Designing a minibinder against a bacterial DUF1810 domain-containing protein

The starting design is a 64-residue minibinder that rests two helices against its target, a bacterial DUF1810 domain-containing protein. The second helix makes most of the contacts. Nothing here was measured: every structure and effect comes from computational prediction.

Target sequence: MTDPYNLHRFVEAQDAGDTYATALEELRAGRKRSHWMWFVFPQIAGLGSSLMARTYAISSAAEADAYLRHPVLGPRLLEAAAAVAVLPAPSAADVLGAVDAVKLRSSMTLFARAAPHQPVFQRVLDRFYDGVPDEETDRRL

Starting binder: MKTKEDIIDEIIIRDFEEIREILSELIERNSGGNKELLKALIEFTDKLEEFLYLIEMRRAARRQ

This is the structural model for those sequences.
């Protein structure tokens, strides 16, 4: 098998019911209205305890790197992060709610560490989190 | 028209969305305080999101 992390689970979740397209539309409208955070902005393992959080957790920096290199998932993550980075909202919580704003910070920290040459992840952290990464994510890398 | 199950699910979703708003306010109030409480609130909200997601999937399955 050429997918040692089973990244296909993300493709399936994002393609089911046009979930990725819906997520991108909601981000660009400035208000999350449906349930897609686990699939679109994944975070490092150990931060959530639900079955969904564990199933769609990224196990390591190596998995995060593989995710970014994935021909579908990488471009989608860059596109979604870019959409967030330009939102005029006063806070990430206004767009996503308080918990998903915490998850977004964790996700952007993970991918900023995995791909430091991709500026968009740090740009989201700068825009909504004063450039301060998620310490809990850094501890688990 | 909506089925009885759809009406029940709508009520459940509405009530739990209200609970999520309360949890969001508690998380914001405690963001600079008790780390253990904040972690518990976030984990509870994550389970609530999973529950709401499963209800929406169940509703979608009934429409097919």
């Amino acid at each position: 098998m050429t997918d040692p992390y089973n990244l296909h689970r993300f493709v399936e979740a994002q393609d089911a019911g046009d979930t990725y397209a819906t997520a991108l539309e909601e981000l660009r409208a400035g208000r999350k209205r449906s349930h897609w955070m686990w699939f679109v902005f994944p975070q490092i393992a150990g931060l959530g305890s639900s079955l969904m959080a564990r199933t769609y957790a990224i196990s390591s920096a190596a998995e995060a790197d593989a995710y970014l290199r994935h021909p579908v998932l990488g471009p989608r993550l860059l596109e979604a992060a870019a959409a967030v980075a330009v939102l005029p909202a006063p806070s990430a919580a206004d767009v996503l709610g308080a918990v998903d704003a915490v998850k977004l910070r964790s996700s952007m920290t993970l991918f900023a560490r995995a791909a430091p040459h991709q500026p968009v992840f740090q740009r989201v952290l700068d825009r909504f989190y004063d450039g301060v990464p998620d310490e809990e994510t850094d501890r688990r890398l | 028209m909506k089925t009885k199950e759809d009406i029940i699910d709508e009520i459940i979703i509405r009530d739990f969305e209200e609970i999520r708003e309360i949890l969001s306010e508690l998380i914001e109030r405690n963001s600079g305080g008790n780390k253990e409480l904040l972690k518990a609130l976030i984990e509870f909200t994550d389970k609530l999101e999973e529950f709401l997601y499963l209800i929406e999937m169940r509703r979608a399955a009934r429409r097919q």

The binder's Ile27, Ile42 and Thr45 cover a nonpolar patch formed by the target's Ala98, Val99 and Val102. Further along, binder Asp46 pairs with target Lys103, Glu50 hydrogen bonds to the backbone of target Leu51 and Met52, and Tyr53 lies against the target's His35, Trp38, Phe39 and Met52.

Round 1 changes serine 24 to asparagine and isoleucine 42 to valine, and predicted binding is essentially unchanged. Asn24, on the first helix, forms hydrogen bonds to the backbone of target Ala98 and Val99, while the smaller Val42 loses touch with target Val102. Gain and loss may cancel, and the starting design remains the current lead.

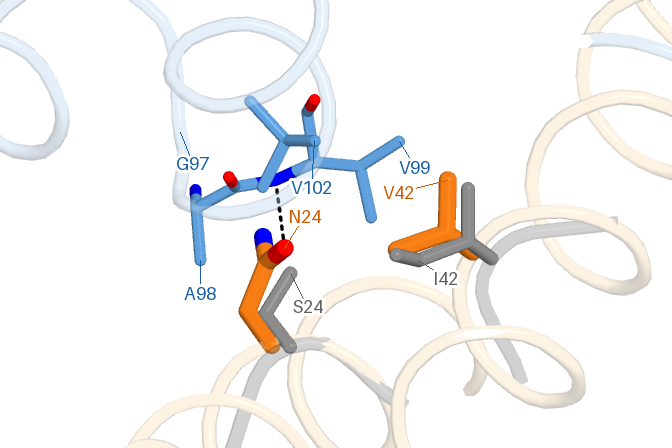
Serine 24 to asparagine and isoleucine 42 to valine beside target Ala98, Val99 and Val102, with old side chains gray, new ones orange and target residues blue. The close-ups each come from a single predicted structure, whose polar contacts are dashed; the discussion ignores those that don't recur across predictions.

Round 2 repeats both changes and adds lysine 47 to histidine. The modelled interface improves. His47 keeps the lysine's contact with target Ser50 and adds a hydrogen bond to Ser49 in the same loop, while Val42 now reaches target Val102. As the only difference from round 1, histidine appears to tip the balance, perhaps by steadying the second helix. All three changes enter the current lead.

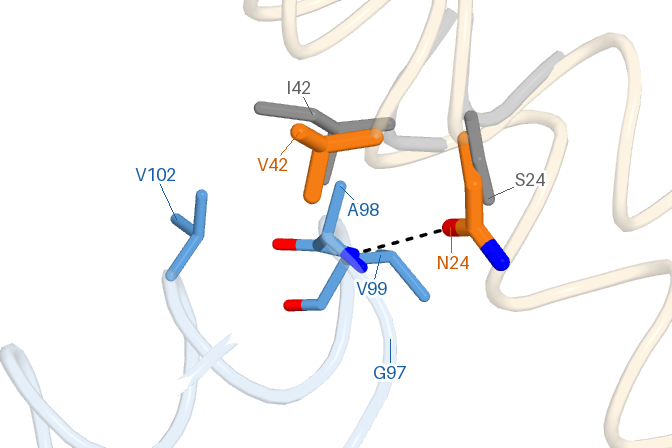
Serine 24 to asparagine and isoleucine 42 to valine, with target Gly97, Ala98, Val99 and Val102.

Round 3, isoleucine 27 to valine, is favored by the calculation and carried forward. Both side chains sit against target Ala98 and Val99, so the contacts do not explain the gain.

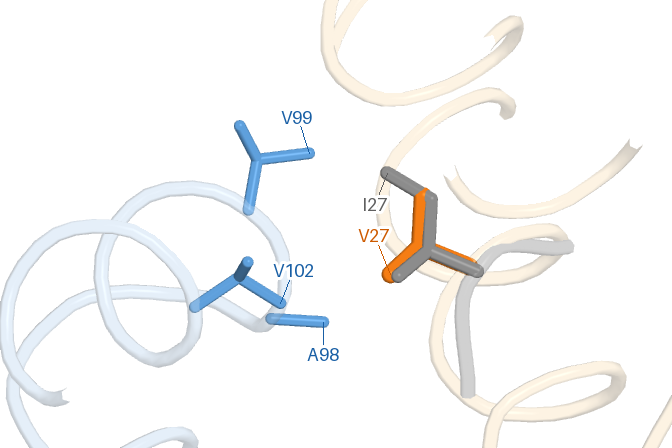
Isoleucine 27 to valine near target Ala98, Val99 and Val102.

Round 4 combines valine 42 to phenylalanine, glutamate 50 to aspartate and tyrosine 53 to glutamate. Predicted binding is sharply reduced. Glu53 gives up the tyrosine's contacts with target His35 and Trp38. Asp50 keeps the backbone hydrogen bonds but no longer lies against target Trp38, and Phe42 adds bulk at target Val99. Any of these could contribute.

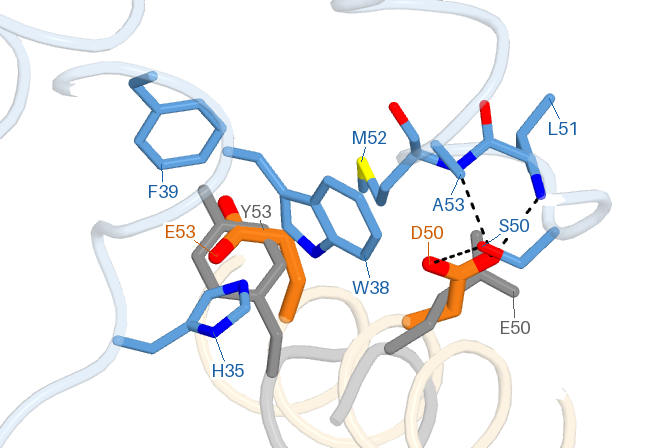
Glutamate 50 to aspartate and tyrosine 53 to glutamate, with target His35, Trp38, Phe39 and Met52.

In round 5, asparagine 24 to leucine, glutamate 43 to tyrosine and histidine 47 to threonine are together strongly disfavored by the calculation. Leucine touches target Val99, but its side chain cannot hydrogen bond to the backbone there. Thr47 loses the bond to target Ser49, and Tyr43 only grazes that loop. Losing two polar anchors at once is a plausible cause.

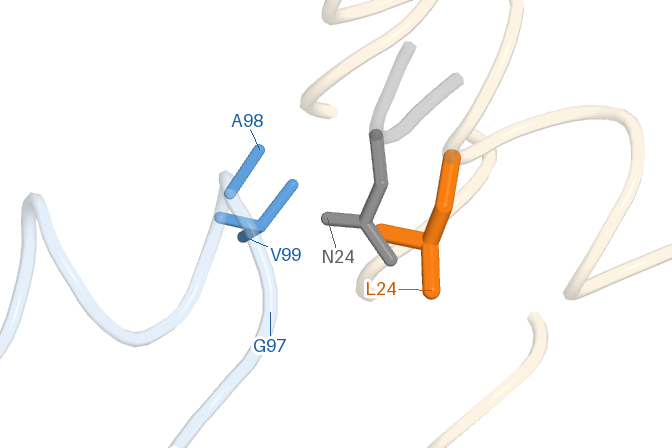
Asparagine 24 to leucine beside target Gly97, Ala98 and Val99.

Round 6 changes threonine 45 to isoleucine, and the modelled interface deteriorates badly. Ile45 still meets target Val99, but binder Asn24 leaves target Gly97 and binder Val42 leaves target Val102. The larger side chain may prop the binder away from this patch.

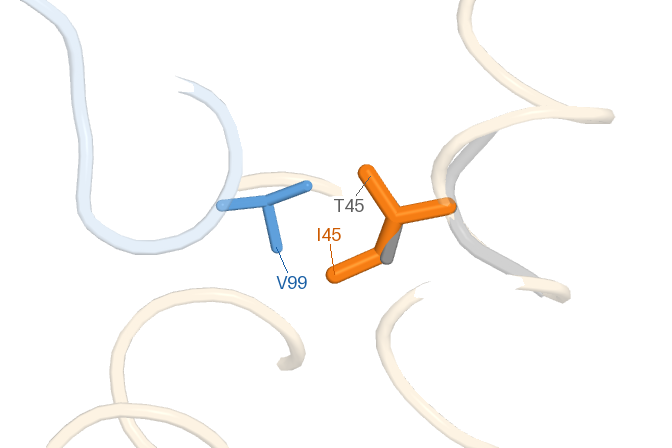
Threonine 45 to isoleucine next to target Val99.

Round 7 makes valine 27 to alanine, leucine 52 to alanine and glutamate 56 to leucine, and is predicted to bind far worse. The variant cannot be placed reliably, so its contacts are unknown. The alanines shorten side chains that had covered target Ala98, Val99 and His35.

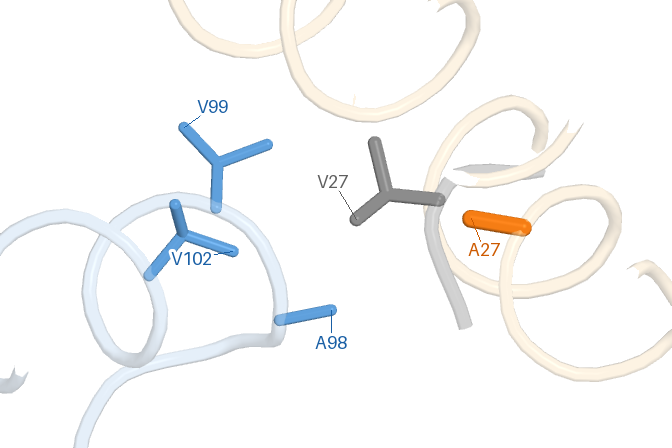
Valine 27 to alanine near target Ala98, Val99 and Val102, with the variant laid onto the earlier design's pose.

With glutamate 43 to aspartate and aspartate 46 to glutamate in round 8, predicted binding stays about level. Asp43 hydrogen bonds to target Ser49, which the glutamate only brushed. Glu46 preserves the bonds to target Trp38 and Ser50 and the salt bridge to Lys103, suggesting that either acid can serve here. Neither change is kept.

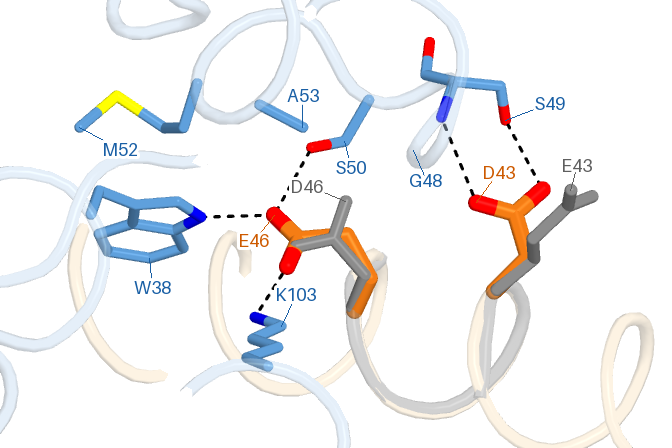
Aspartate 46 to glutamate and glutamate 43 to aspartate, with target Trp38, Ser49, Ser50 and Lys103.

Round 9 tests valine 27 to alanine alone, and predicted binding falls steeply. Ala27 makes no lasting contact, the binder shifts, and its Asn24 loses the backbone bonds to target Ala98 and Val99. Valine's branched side chain seems to hold the first helix in register. This loss could also be enough to account for round 7.

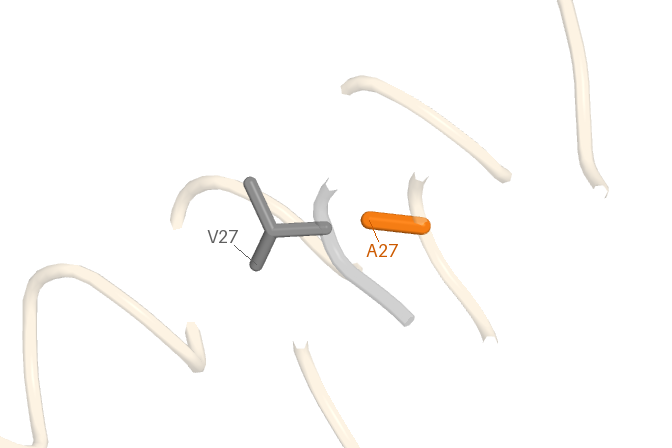
Valine 27 to alanine, with the old binder laid onto the new pose and no target residue near enough to draw.

Round 10 changes glutamate 43 to arginine, glutamate 49 to lysine and glutamate 56 to lysine. The calculation strongly disfavors the set, and no trustworthy binding arrangement emerges. Glu49 had hydrogen bonded to target His35. Three charge reversals may suit poorly a surface bearing the target's Lys32 and Lys103, though their effects cannot be separated.

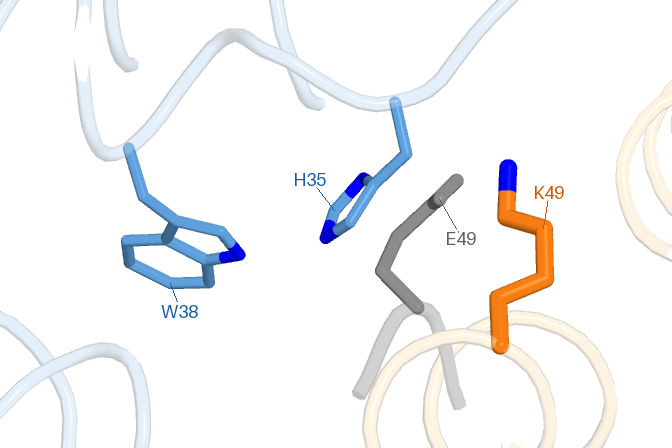
Glutamate 49 to lysine beside target His35 and Trp38.

Tyrosine 53 to glutamate, on its own in round 11, is predicted to bind much worse. The ring had spanned target His35, Trp38, Phe39 and Met52, whereas glutamate makes only glancing contact. A flexible, charged side chain is probably a poor cover for this largely aromatic surface, and could alone explain round 4.

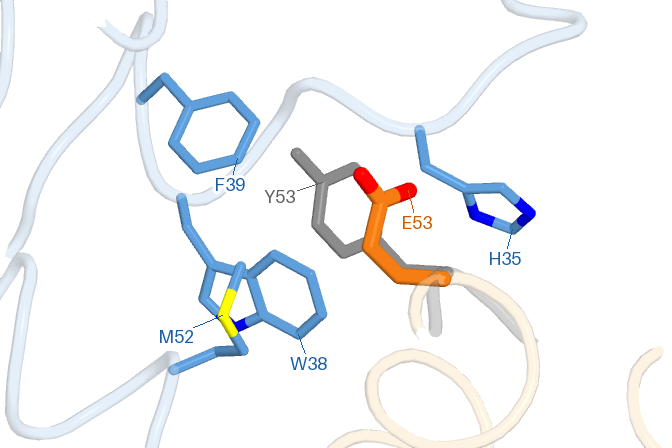
Tyrosine 53 to glutamate against target His35, Trp38, Phe39 and Met52.

Round 12 brings valine 42 to phenylalanine, glutamate 49 to serine and leucine 52 to tyrosine, and the modelled interface deteriorates markedly. Binder Ser49 lacks the glutamate's bond to target His35. Binder Tyr52 still touches that histidine, but Tyr53 loses it, and Asp46 loses its salt bridge to target Lys103. Phe42 may crowd the target's Val99 and Val102, although it is never tested alone.

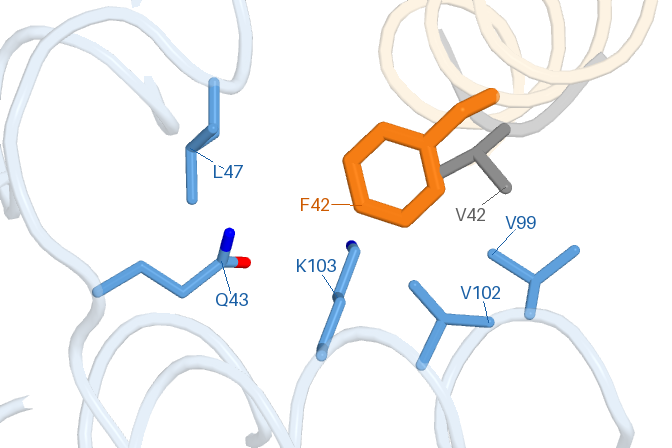
Valine 42 to phenylalanine among target Leu47, Val99, Val102 and Lys103.

Round 13 turns glutamates 28, 49 and 50 to glutamine, leaving predicted binding much the same. Gln50 retains the backbone bonds to target Leu51 and Met52, Gln49 trades its bond to target His35 for bonds to Asp100 and Lys103, and Gln28 stays peripheral. Length and hydrogen bonding appear to matter more than charge here. The current lead stands.

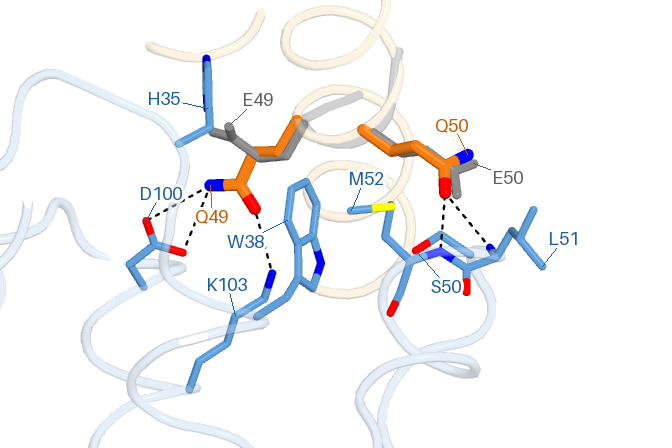
Glutamates 49 and 50 to glutamine, with target His35, Trp38, Leu51, Met52, Asp100 and Lys103.

In round 14, glutamate 43 to threonine is neutral in the calculation and is not kept. Both residues merely skim target Leu47 and Ser49, so there is little to lose.

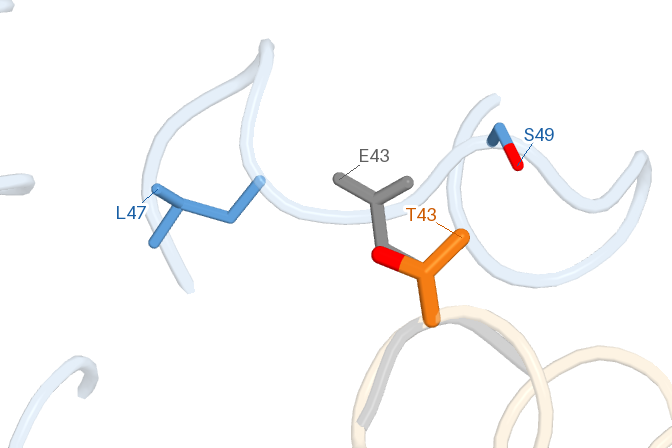
Glutamate 43 to threonine near target Leu47 and Ser49.

Round 15 pairs glutamate 43 to aspartate with threonine 45 to glycine, and predicted binding is improved. Asp43 again bonds to the side chain and backbone of target Ser49. Gly45 largely withdraws from target Val99, while binder Glu28 settles against target Ala98 and binder Lys39 pairs with target Glu136. Removing bulk may allow a closer fit, consistent with round 6, but neither change is isolated. Both join the current lead.

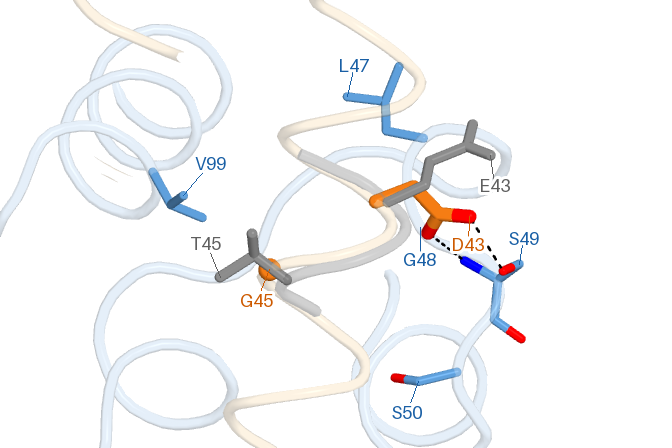
Glutamate 43 to aspartate and threonine 45 to glycine, with target Ser49, Ser50 and Val99.

Round 16, leucine 38 to valine, leaves predicted binding about unchanged. Neither side chain has a stable contact with the target, and leucine stays.

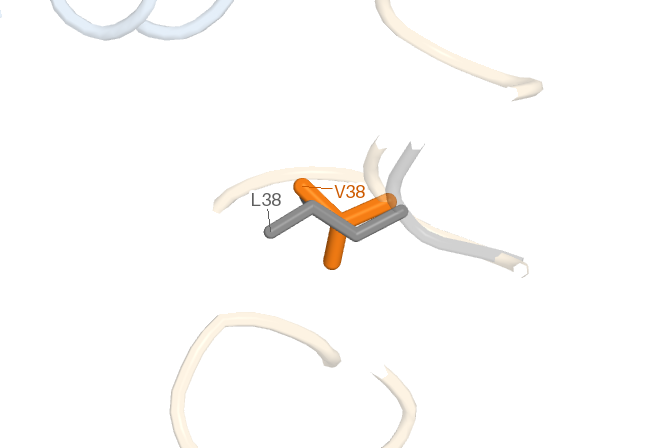
Leucine 38 to valine, with no target residue near enough to draw.

Round 17 changes asparagine 24 to serine, glutamate 28 to glycine and glutamate 50 to tryptophan. Predicted binding is greatly reduced. Ser24 loses the backbone bonds to target Ala98 and Val99, and Gly28 loses contact with Ala98. Trp50 lies against target Trp38, Leu51 and Met52 but forfeits the glutamate's backbone bonds. Nonpolar contact apparently fails to make up for these combined losses.

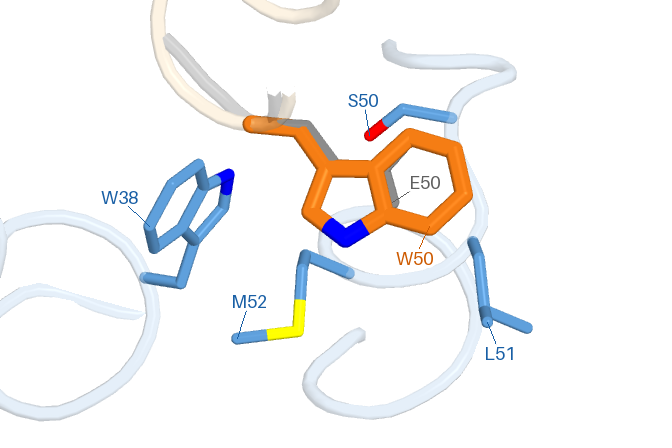
Glutamate 50 to tryptophan beside target Trp38, Ser50, Leu51 and Met52.

The best design is that of round 15, carrying Asn24, Val27, Val42, Asp43, Gly45 and His47. It is predicted to bind far better than the start, with a confidently modelled interface.

Final binder: MKTKEDIIDEIIIRDFEEIREILNELVERNSGGNKELLKALVDFGDHLEEFLYLIEMRRAARRQ

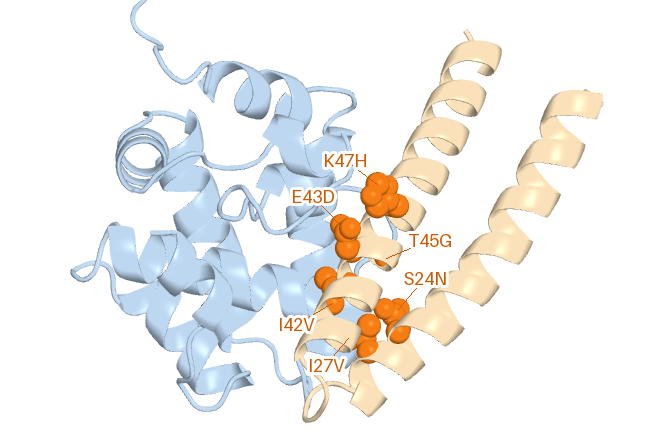
The final complex, with the target pale blue, the binder pale orange and side chains that differ from the start as orange spheres.

The predictions favor a binder that covers two nonpolar patches and hydrogen bonds to the backbone beside them. The clearest preferences are an aromatic ring at binder position 53, against the target's His35, Trp38, Phe39 and Met52, and valine at 27, against its Ala98. Near target Val99 and Val102, they favor modest side chains at 42 and 45.

Among the polar contacts, they favor asparagine at 24 for the backbone of target Ala98 and Val99, histidine at 47 and possibly aspartate at 43 for target Ser49, an acid at 46 for target Lys103, and glutamate or glutamine at 49 and 50. The changes to avoid on single-change evidence are alanine at 27, isoleucine at 45 and glutamate at 53. Phenylalanine at 42, basic residues at 43, 49 and 56 together, and removal of the backbone bonds from 24 or 50 are also disfavored, though seen only in combinations.